Mutating a minibinder against a non-ribosomal peptide synthase

The target is a non-ribosomal peptide synthase from Actinomycetes, possibly a single domain of it.

Target sequence: MSQDIDKVQQFVAETLQTRFDIGPDDLTPGSTLRDLKIDSLGGVELSLVLKKQYGVQFVAGEISVDFTTADIAELVRQKLPEPQDAVS

Starting binder sequence: SEEEFIKKFAEQVTLVRSILKRLKEKGEKIPGLSKAEFNEAQYIYNALYEQLKIYKKAGKKKRKKISKKLIKFYSENPDLFSYWFSEVLKHQ

Folding the sequences together gives this model.
């Protein structure tokens, strides 16, 4: 629903393709980091990319190998400040 | 060599990880390091430690793959290994 989460998910997907050499056909909406052969150090590398791009920081256990790109994007969104006066 | 790098790297990672774990258990902080930076360091060093455990149990082909990955990570993230290592060792 949010414009920002779609952009974050796109950035996560692009990062997986460019830095982890994931082919576009291998990266589906349901693909988890585990399905893509990304281990815990890969999760750390992703967290550092997200820190540079969005200023967010992660702790152990937050990025799971069972997460999809949507799950990671939601995690980033939760760490970003929300706009005031959001329509309810 | 790659084996010499990994041996020294493993010693450093193991030491830093153990100090960070002790400091967290005691509720102590490293001066100049925010809570967020401390938690991030724990996350990173725990992941490195797990990689090294896999390395210890791996065969030669997998060890070579892991060592290349760790060398690349080390070279791409110098602040993680110069600053944090130095500051953490002060709490040995």
């Amino acid at each position: 629903m949010s414009q920002d989460i779609d952009k974050v998910q796109q950035f996560v997907a692009e990062t997986l393709q460019t830095r982890f050499d994931i082919g576009p056909d291998d990266l589906t909406p349901g693909s988890t980091l585990r399905d893509l052969k990304i281990d815990s150090l890969g999760g750390v590398e992703l967290s550092l990319v997200l820190k540079k791009q969005y200023g967010v920081q992660f702790v152990a256990g937050e990025i799971s190998v069972d997460f999809t790109t949507a799950d990671i994007a939601e995690l980033v969104r939760q760490k970003l400040p929300e706009p005031q006066d959001a329509v309810s | 060599s790659e084996e010499e790098f990994i041996k020294k790297f493993a010693e450093q990672v193991t030491l830093v990880r153990s100090i960070l774990k002790r400091l967290k258990e005691k509720g102590e902080k490293i001066p100049g390091l925010s809570k967020a930076e401390f938690n991030e360091a724990q996350y990173i060093y725990n992941a490195l430690y797990e990689q090294l455990k896999i390395y210890k149990k791996a065969g030669k082909k997998k060890r070579k793959k892991i060592s290349k990955k760790l060398i690349k990570f080390y070279s791409e993230n110098p602040d993680l290994f110069s600053y944090w290592f130095s500051e953490v060792l002060k709490h040995q």

All structures and binding effects described here are computed, not measured.

Trial 1 makes the mutations E40K, Y43N and N77A in the starting binder, which is the first baseline. Binder Glu40 forms a salt bridge with target Lys51 and a hydrogen bond to target Gln57. Binder Tyr43 lies against the target's Val44, Phe58, Val59 and Ala60 and hydrogen-bonds to the backbone of its Gly43, while binder Asn77 only grazes target Leu48. With these mutations introduced, predicted affinity falls sharply. No reliable bound pose emerges, so new contacts cannot be read. Facing one lysine with another and removing a well-packed ring are both plausible causes.

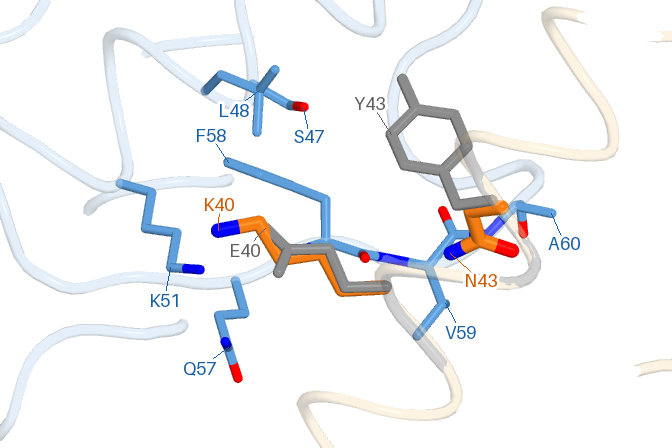
Y43N and E40K laid onto the earlier pose near target Lys51, Gln57 and Val59, with old side chains gray, new ones orange and target residues blue. Dashes in these pictures mark polar contacts in a single prediction; only those that persist from model to model count as bonds in the text.

Trial 2 changes the same glutamate and tyrosine through E40D and Y43L. This variant's predicted binding is weaker than the baseline's. Binder Asp40 keeps the salt bridge to target Lys51 but loses the hydrogen bond to target Gln57. Binder Leu43 reaches only the target's Val59 and Ala60 and has no hydroxyl to offer its backbone. Charge and hydrophobicity are retained, so the reach of these side chains probably matters too.

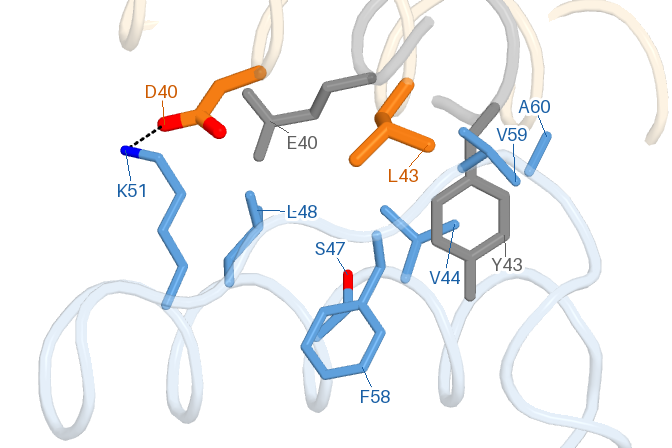
Y43L and E40D beside target Val44, Lys51, Val59 and Ala60.

Trial 3 combines E40D with F73Q and N77D. Alongside the binder's Glu40 salt bridge and the light touch of its Asn77, this alters binder Phe73, which rests on the target's Leu41, Val44, Glu45 and Leu48. The variant shows greatly reduced predicted binding, and its pose is too uncertain to interpret. E40D was compatible with a defined pose in trial 2, so suspicion falls on stripping the ring from a largely hydrophobic patch, though N77D may contribute.

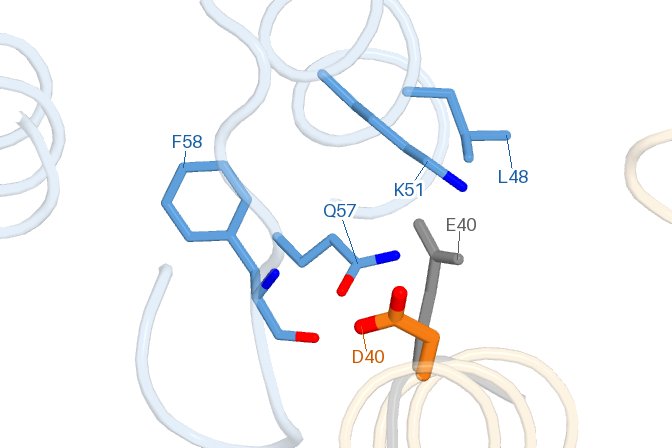
E40D laid onto the earlier pose, with target Leu48, Lys51 and Gln57.

Trial 4 introduces A36Q and K69Y. Binder Ala36 just brushes target Gln57, and binder Lys69 pairs with target Asp39 while leaning on target Leu41. Applied to the baseline, these mutations disfavor binding in the prediction. Binder Gln36 adds little contact. Binder Tyr69 keeps Leu41 and hydrogen-bonds to target Glu45, but the salt bridge is gone, and binder Tyr43 loses its hold on target Gly43 and Val59. A neutral ring may be a poor substitute for a cation beside two acidic residues.

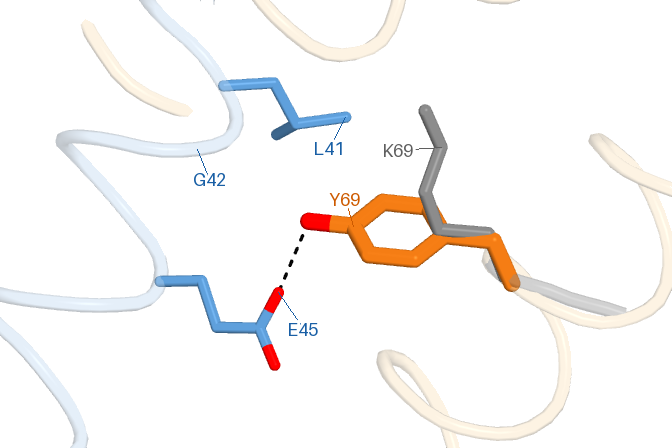
K69Y, with the old binder laid onto the new pose, near target Leu41, Gly42 and Glu45.

Trial 5 pairs Y43H, at the well-packed tyrosine, with Q51K. Binder Gln51 hydrogen-bonds to target Asp39 and touches target Leu41. The mutant is classed as roughly neutral for predicted affinity. Binder His43 contacts only the target's Ala60 and Gly61. Binder Lys51 gains a salt bridge to target Asp39, but binder Lys69 loses its own, so one lysine seems simply to replace the other. Either histidine is tolerated or opposing effects cancel, and the baseline is kept.

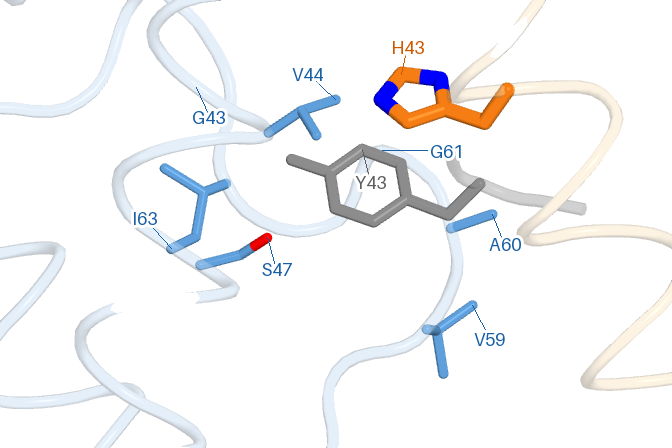
Y43H among target Gly43, Val44, Val59, Ala60 and Gly61.

Trial 6 repeats Y43H, now with E40Q, which neutralizes the partner of target Lys51. With this pair introduced, modelled affinity drops steeply. Binder Gln40 lies against the target's Leu48 and Lys51 with neither the salt bridge nor the bond to Gln57. Binder His43 touches the target's Val44, Val59 and Ala60 and hydrogen-bonds to the Ala60 backbone. Since histidine appeared in a neutral variant, the lost charge is the likelier cause, although neither trial isolates it.

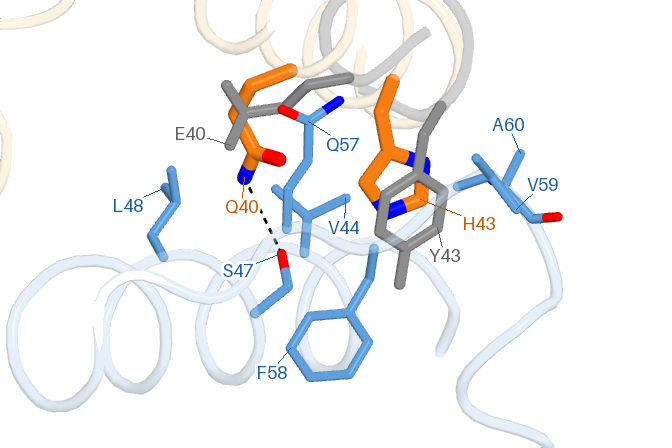
Y43H and E40Q near target Val44, Leu48, Gln57 and Ala60.

Trial 7 makes S18G, K21R and N39D. The binder's Ser18 and Lys21, in its first helix, have no lasting contact with the target, while its Asn39 rests on target Val59. This variant is predicted to bind more strongly than the baseline, and it becomes the new baseline. Binder Asp39 touches the same valine, and the other two positions still make no steady contact. The contacts do not explain the gain, and no single mutation can be credited.

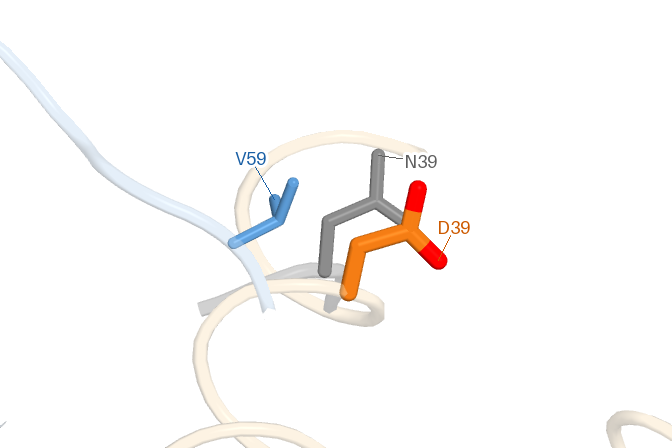
N39D next to target Val59.

Trial 8 brings together A36T, Q51K and F73Y. In this baseline, binder Ala36 skims the target's Gln57 and Val59, binder Gln51 touches its Leu41, and binder Phe73 covers its Val44, Glu45 and Leu48. The variant shows much poorer computed binding. Binder Thr36 makes no steady contact, and binder Tyr73 trades target Val44 for Leu41. Binder Lys51 again takes target Asp39 away from binder Lys69. That exchange accompanied no net loss in trial 5, so the added hydroxyl at 73 or the branching at 36 may matter more.

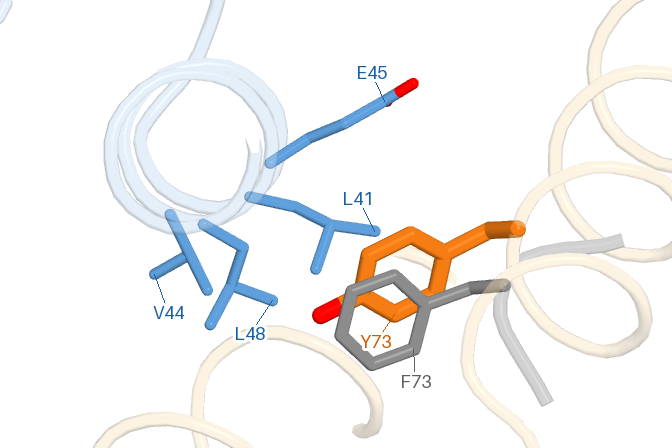
F73Y against target Leu41, Val44, Glu45 and Leu48.

Trial 9 combines E50D with K69Y. Binder Glu50 has no regular partner on the target, whereas binder Lys69 still holds target Asp39 and Leu41. Applied to the baseline, the pair is predicted to weaken binding. Binder Asp50 remains out of contact, and binder Tyr69 again bonds to target Glu45 in place of Asp39. Across the interface, binder Glu40 also loses its salt bridge to target Lys51, which suggests that the whole binder shifts slightly.

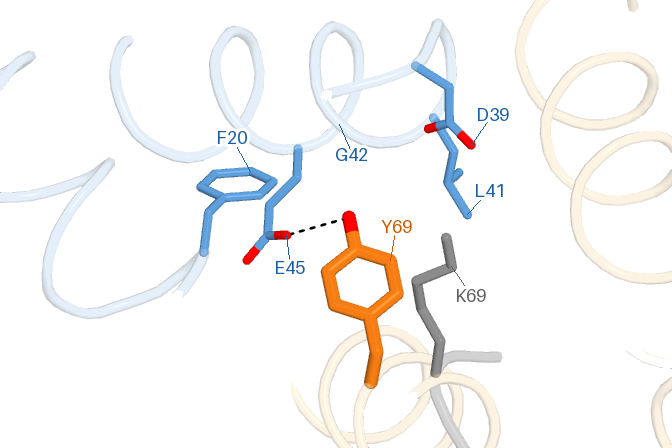
K69Y beside target Asp39, Leu41 and Glu45.

Trial 10 replaces that same lysine through K69R and adds I71A, at a binder isoleucine with no steady target contact. The mutant is classed as affinity-enhancing in the prediction, and both mutations are carried forward. Binder Arg69 forms salt bridges with both Asp39 and Glu45 of the target and still lies on its Leu41, while binder Glu40 regains its hydrogen bond to target Gln57. Arginine's broad guanidinium group can serve two carboxylates, an attractive explanation, although Ala71 could help indirectly without touching the target.

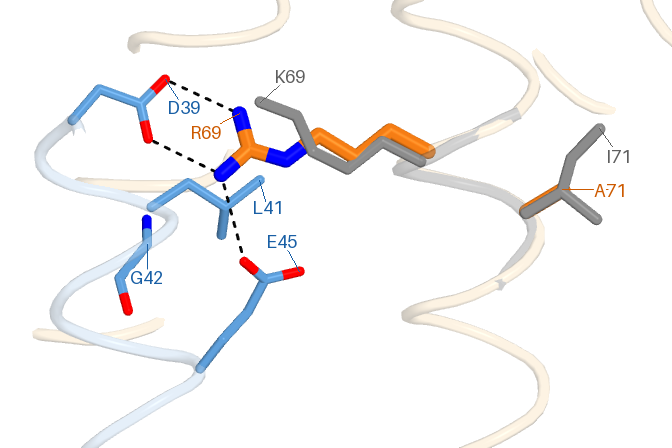
K69R and I71A, with target Asp39, Leu41 and Glu45.

Trial 11 makes E40Q and R69Y, at the binder glutamate holding target Lys51 and Gln57 and the arginine spanning target Asp39 and Glu45. With both introduced, expected affinity falls a long way. Binder Gln40 scarcely reaches the target, binder Tyr69 offers a hydrogen bond to Glu45 in place of two salt bridges, and binder Tyr43 slips off target Phe58 and Val59. Losing charge pairs on both flanks probably unsettles the packing between them.

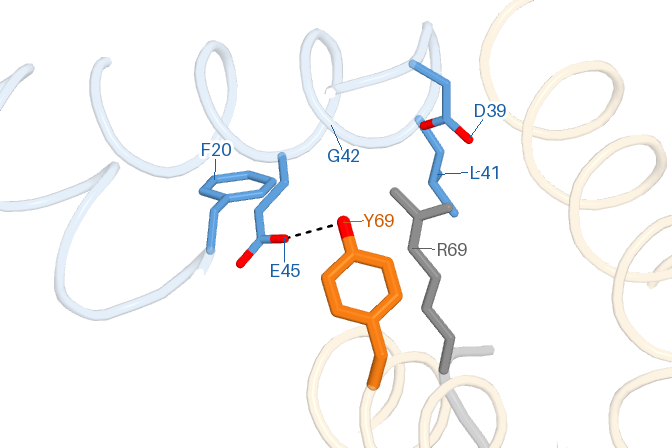
R69Y near target Asp39, Leu41 and Glu45.

Trial 12 pairs R69Y, at the doubly bridged arginine, with A36Q, at the alanine that brushes target Gln57. This variant's predicted binding is far weaker than the baseline's. Binder Gln36 only grazes the target's Gln57 and Phe58, and binder Tyr69 behaves as before. Binder Glu76 now sits close to the like-charged target Glu45. The same two residues cost less in trial 4, plausibly because the baseline now has more to lose at position 69.

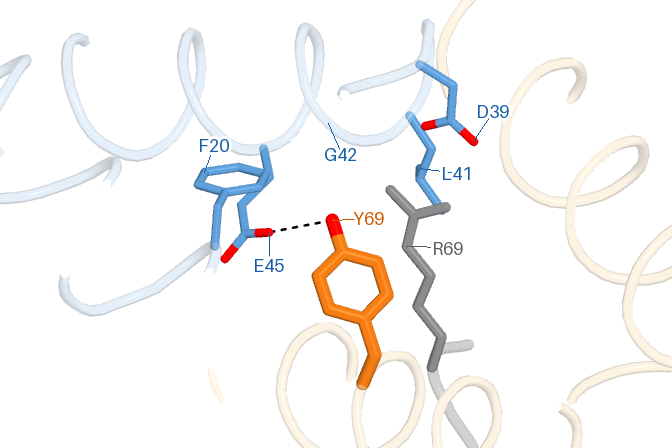
R69Y with target Phe20, Asp39, Leu41 and Glu45.

Trial 13 introduces E37A and I44M. Binder Glu37 has a marginal contact with target Gln57, and binder Ile44 sits against target Val44. The variant shows reduced binding in the model. Binder Met44 keeps the valine contact, but binder Ala37 has no steady partner, and the binder's Asp39 and Glu40 let go of target Val59 and Gln57, respectively. Flexible methionine may position the helix less well than isoleucine, or Glu37 may matter more than its light contact implies.

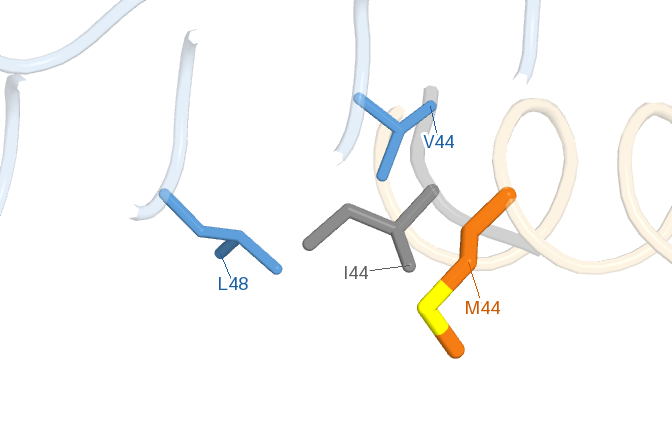
I44M beside target Val44 and Leu48.

Trial 14 makes E28L, Q51A and R69Y. Binder Glu28 is in a loop with no steady target contact, while the binder's Gln51 and Arg69 both engage target Asp39 and Leu41. Applied to the baseline, the set disfavors predicted binding. Binder Leu28 stays out of contact. Binder Ala51 and Tyr69 both touch target Leu41, but neither bonds to target Asp39, which probably accounts for the loss. The contacts do not show why the decline is milder than in trial 12.

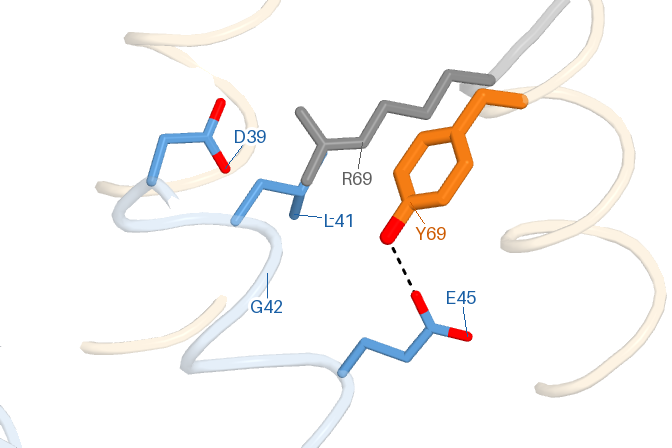
R69Y next to target Asp39, Leu41, Gly42 and Glu45.

Trial 15 combines Y43L with L70I. Binder Tyr43 spans the target's Val44, Phe58, Val59 and Ala60, and binder Leu70 only skims its Leu41. The mutant is classed as strongly affinity-reducing in the prediction. Binder Leu43 retains just target Val44 and Ala60, binder Ile70 has no steady contact, and binder Glu40 loses target Gln57. As in trial 2, leucine seems too small to cover this surface, though a beta-branched residue at 70 could also disturb the binder's third helix.

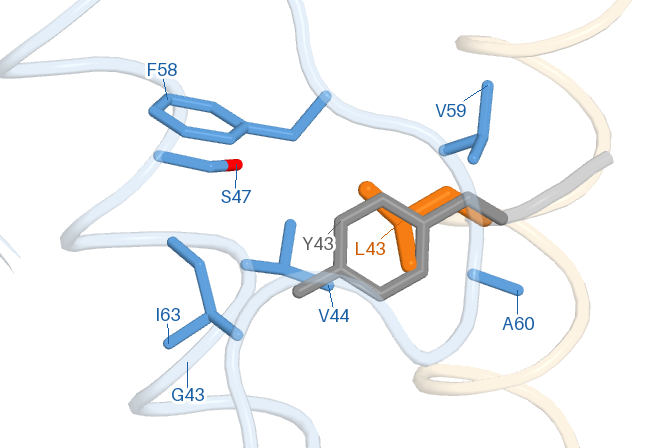
Y43L among target Val44, Phe58, Val59 and Ala60.

Trial 16 makes A36G and E50R, at the binder alanine that brushes target Gln57 and a glutamate with no regular partner. With these mutations introduced, predicted affinity rises, and the variant becomes the baseline. Binder Gly36 lightly touches the target's Gln57 and Val59, and binder Arg50 reaches target Ser40 with a new hydrogen bond. That bond, a more positive charge near the acidic patch, or extra room at 36 could each contribute.

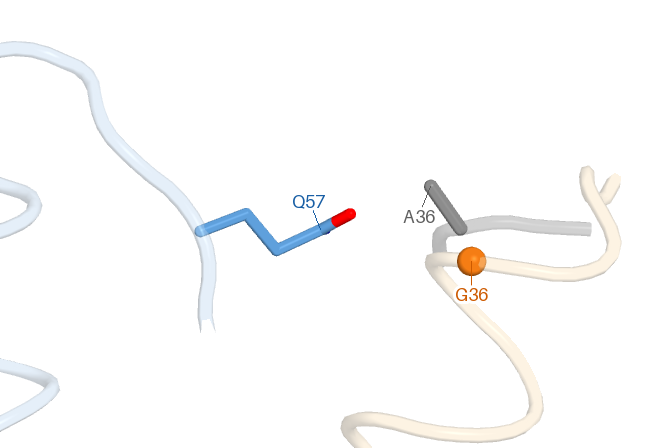
A36G near target Gln57.

Trial 17 introduces G36M and N77L. Binder Gly36 skims target Gln57 and Val59, and binder Asn77, in a loop, grazes target Leu48. This variant is predicted to bind much more weakly than the baseline. Binder Leu77 now packs against Leu48, yet binder Met36 hardly touches Val59, and binder Glu40 loses its salt bridge to target Lys51. Added bulk at either edge may displace the binder, so a new hydrophobic contact need not bring a net gain.

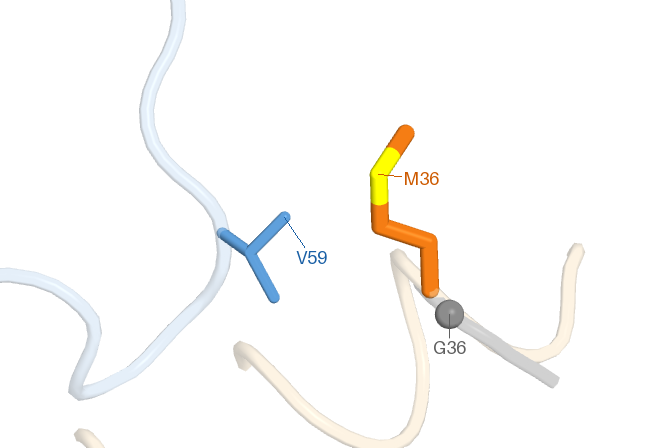
G36M, with the old binder laid onto the new pose, beside target Val59.

The best design overall is the one from trial 16, carrying S18G, K21R, A36G, N39D, E50R, K69R and I71A. Its modelled interface is confident, and it is predicted to bind far better than the starting binder.

Final binder sequence: SEEEFIKKFAEQVTLVRGILRRLKEKGEKIPGLSKGEFDEAQYIYNALYRQLKIYKKAGKKKRKKISKRLAKFYSENPDLFSYWFSEVLKHQ

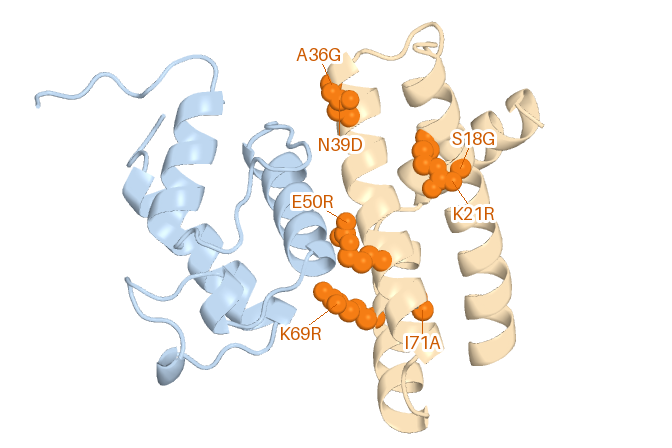
The final complex, with the target pale blue, the binder pale orange and the side chains that differ from the start as orange spheres.

For this target, the predictions favor a hydrophobic center flanked by complementary charges, presented by the binder's second and third helices. In the center, binder Tyr43 covers the target's Val44 and Phe58 to Ala60 and bonds to its backbone, binder Ile44 meets target Val44, and binder Phe73 covers target Val44, Glu45 and Leu48. Aromatic rings are favored at 43 and 73, with tyrosine and phenylalanine the best-supported choices, respectively.

On one flank, the predictions favor glutamate at binder position 40, with the charge and length to engage target Lys51 and Gln57. On the other, they favor arginine at 69 for target Asp39 and Glu45, supported by binder Gln51 bonding to that aspartate and binder Arg50 to target Ser40. In the final model, binder Glu76 also pairs with target Arg19, although binder Lys72 sits near that same positive charge.

The predictions argue against shortening, neutralizing or reversing the charge of binder Glu40, and against leucine or asparagine at 43, glutamine or tyrosine at 73, tyrosine at 69, and anything larger than alanine at 36. Because every trial changes several residues, these preferences remain inferences, firmest where the same pattern recurs with different accompanying mutations.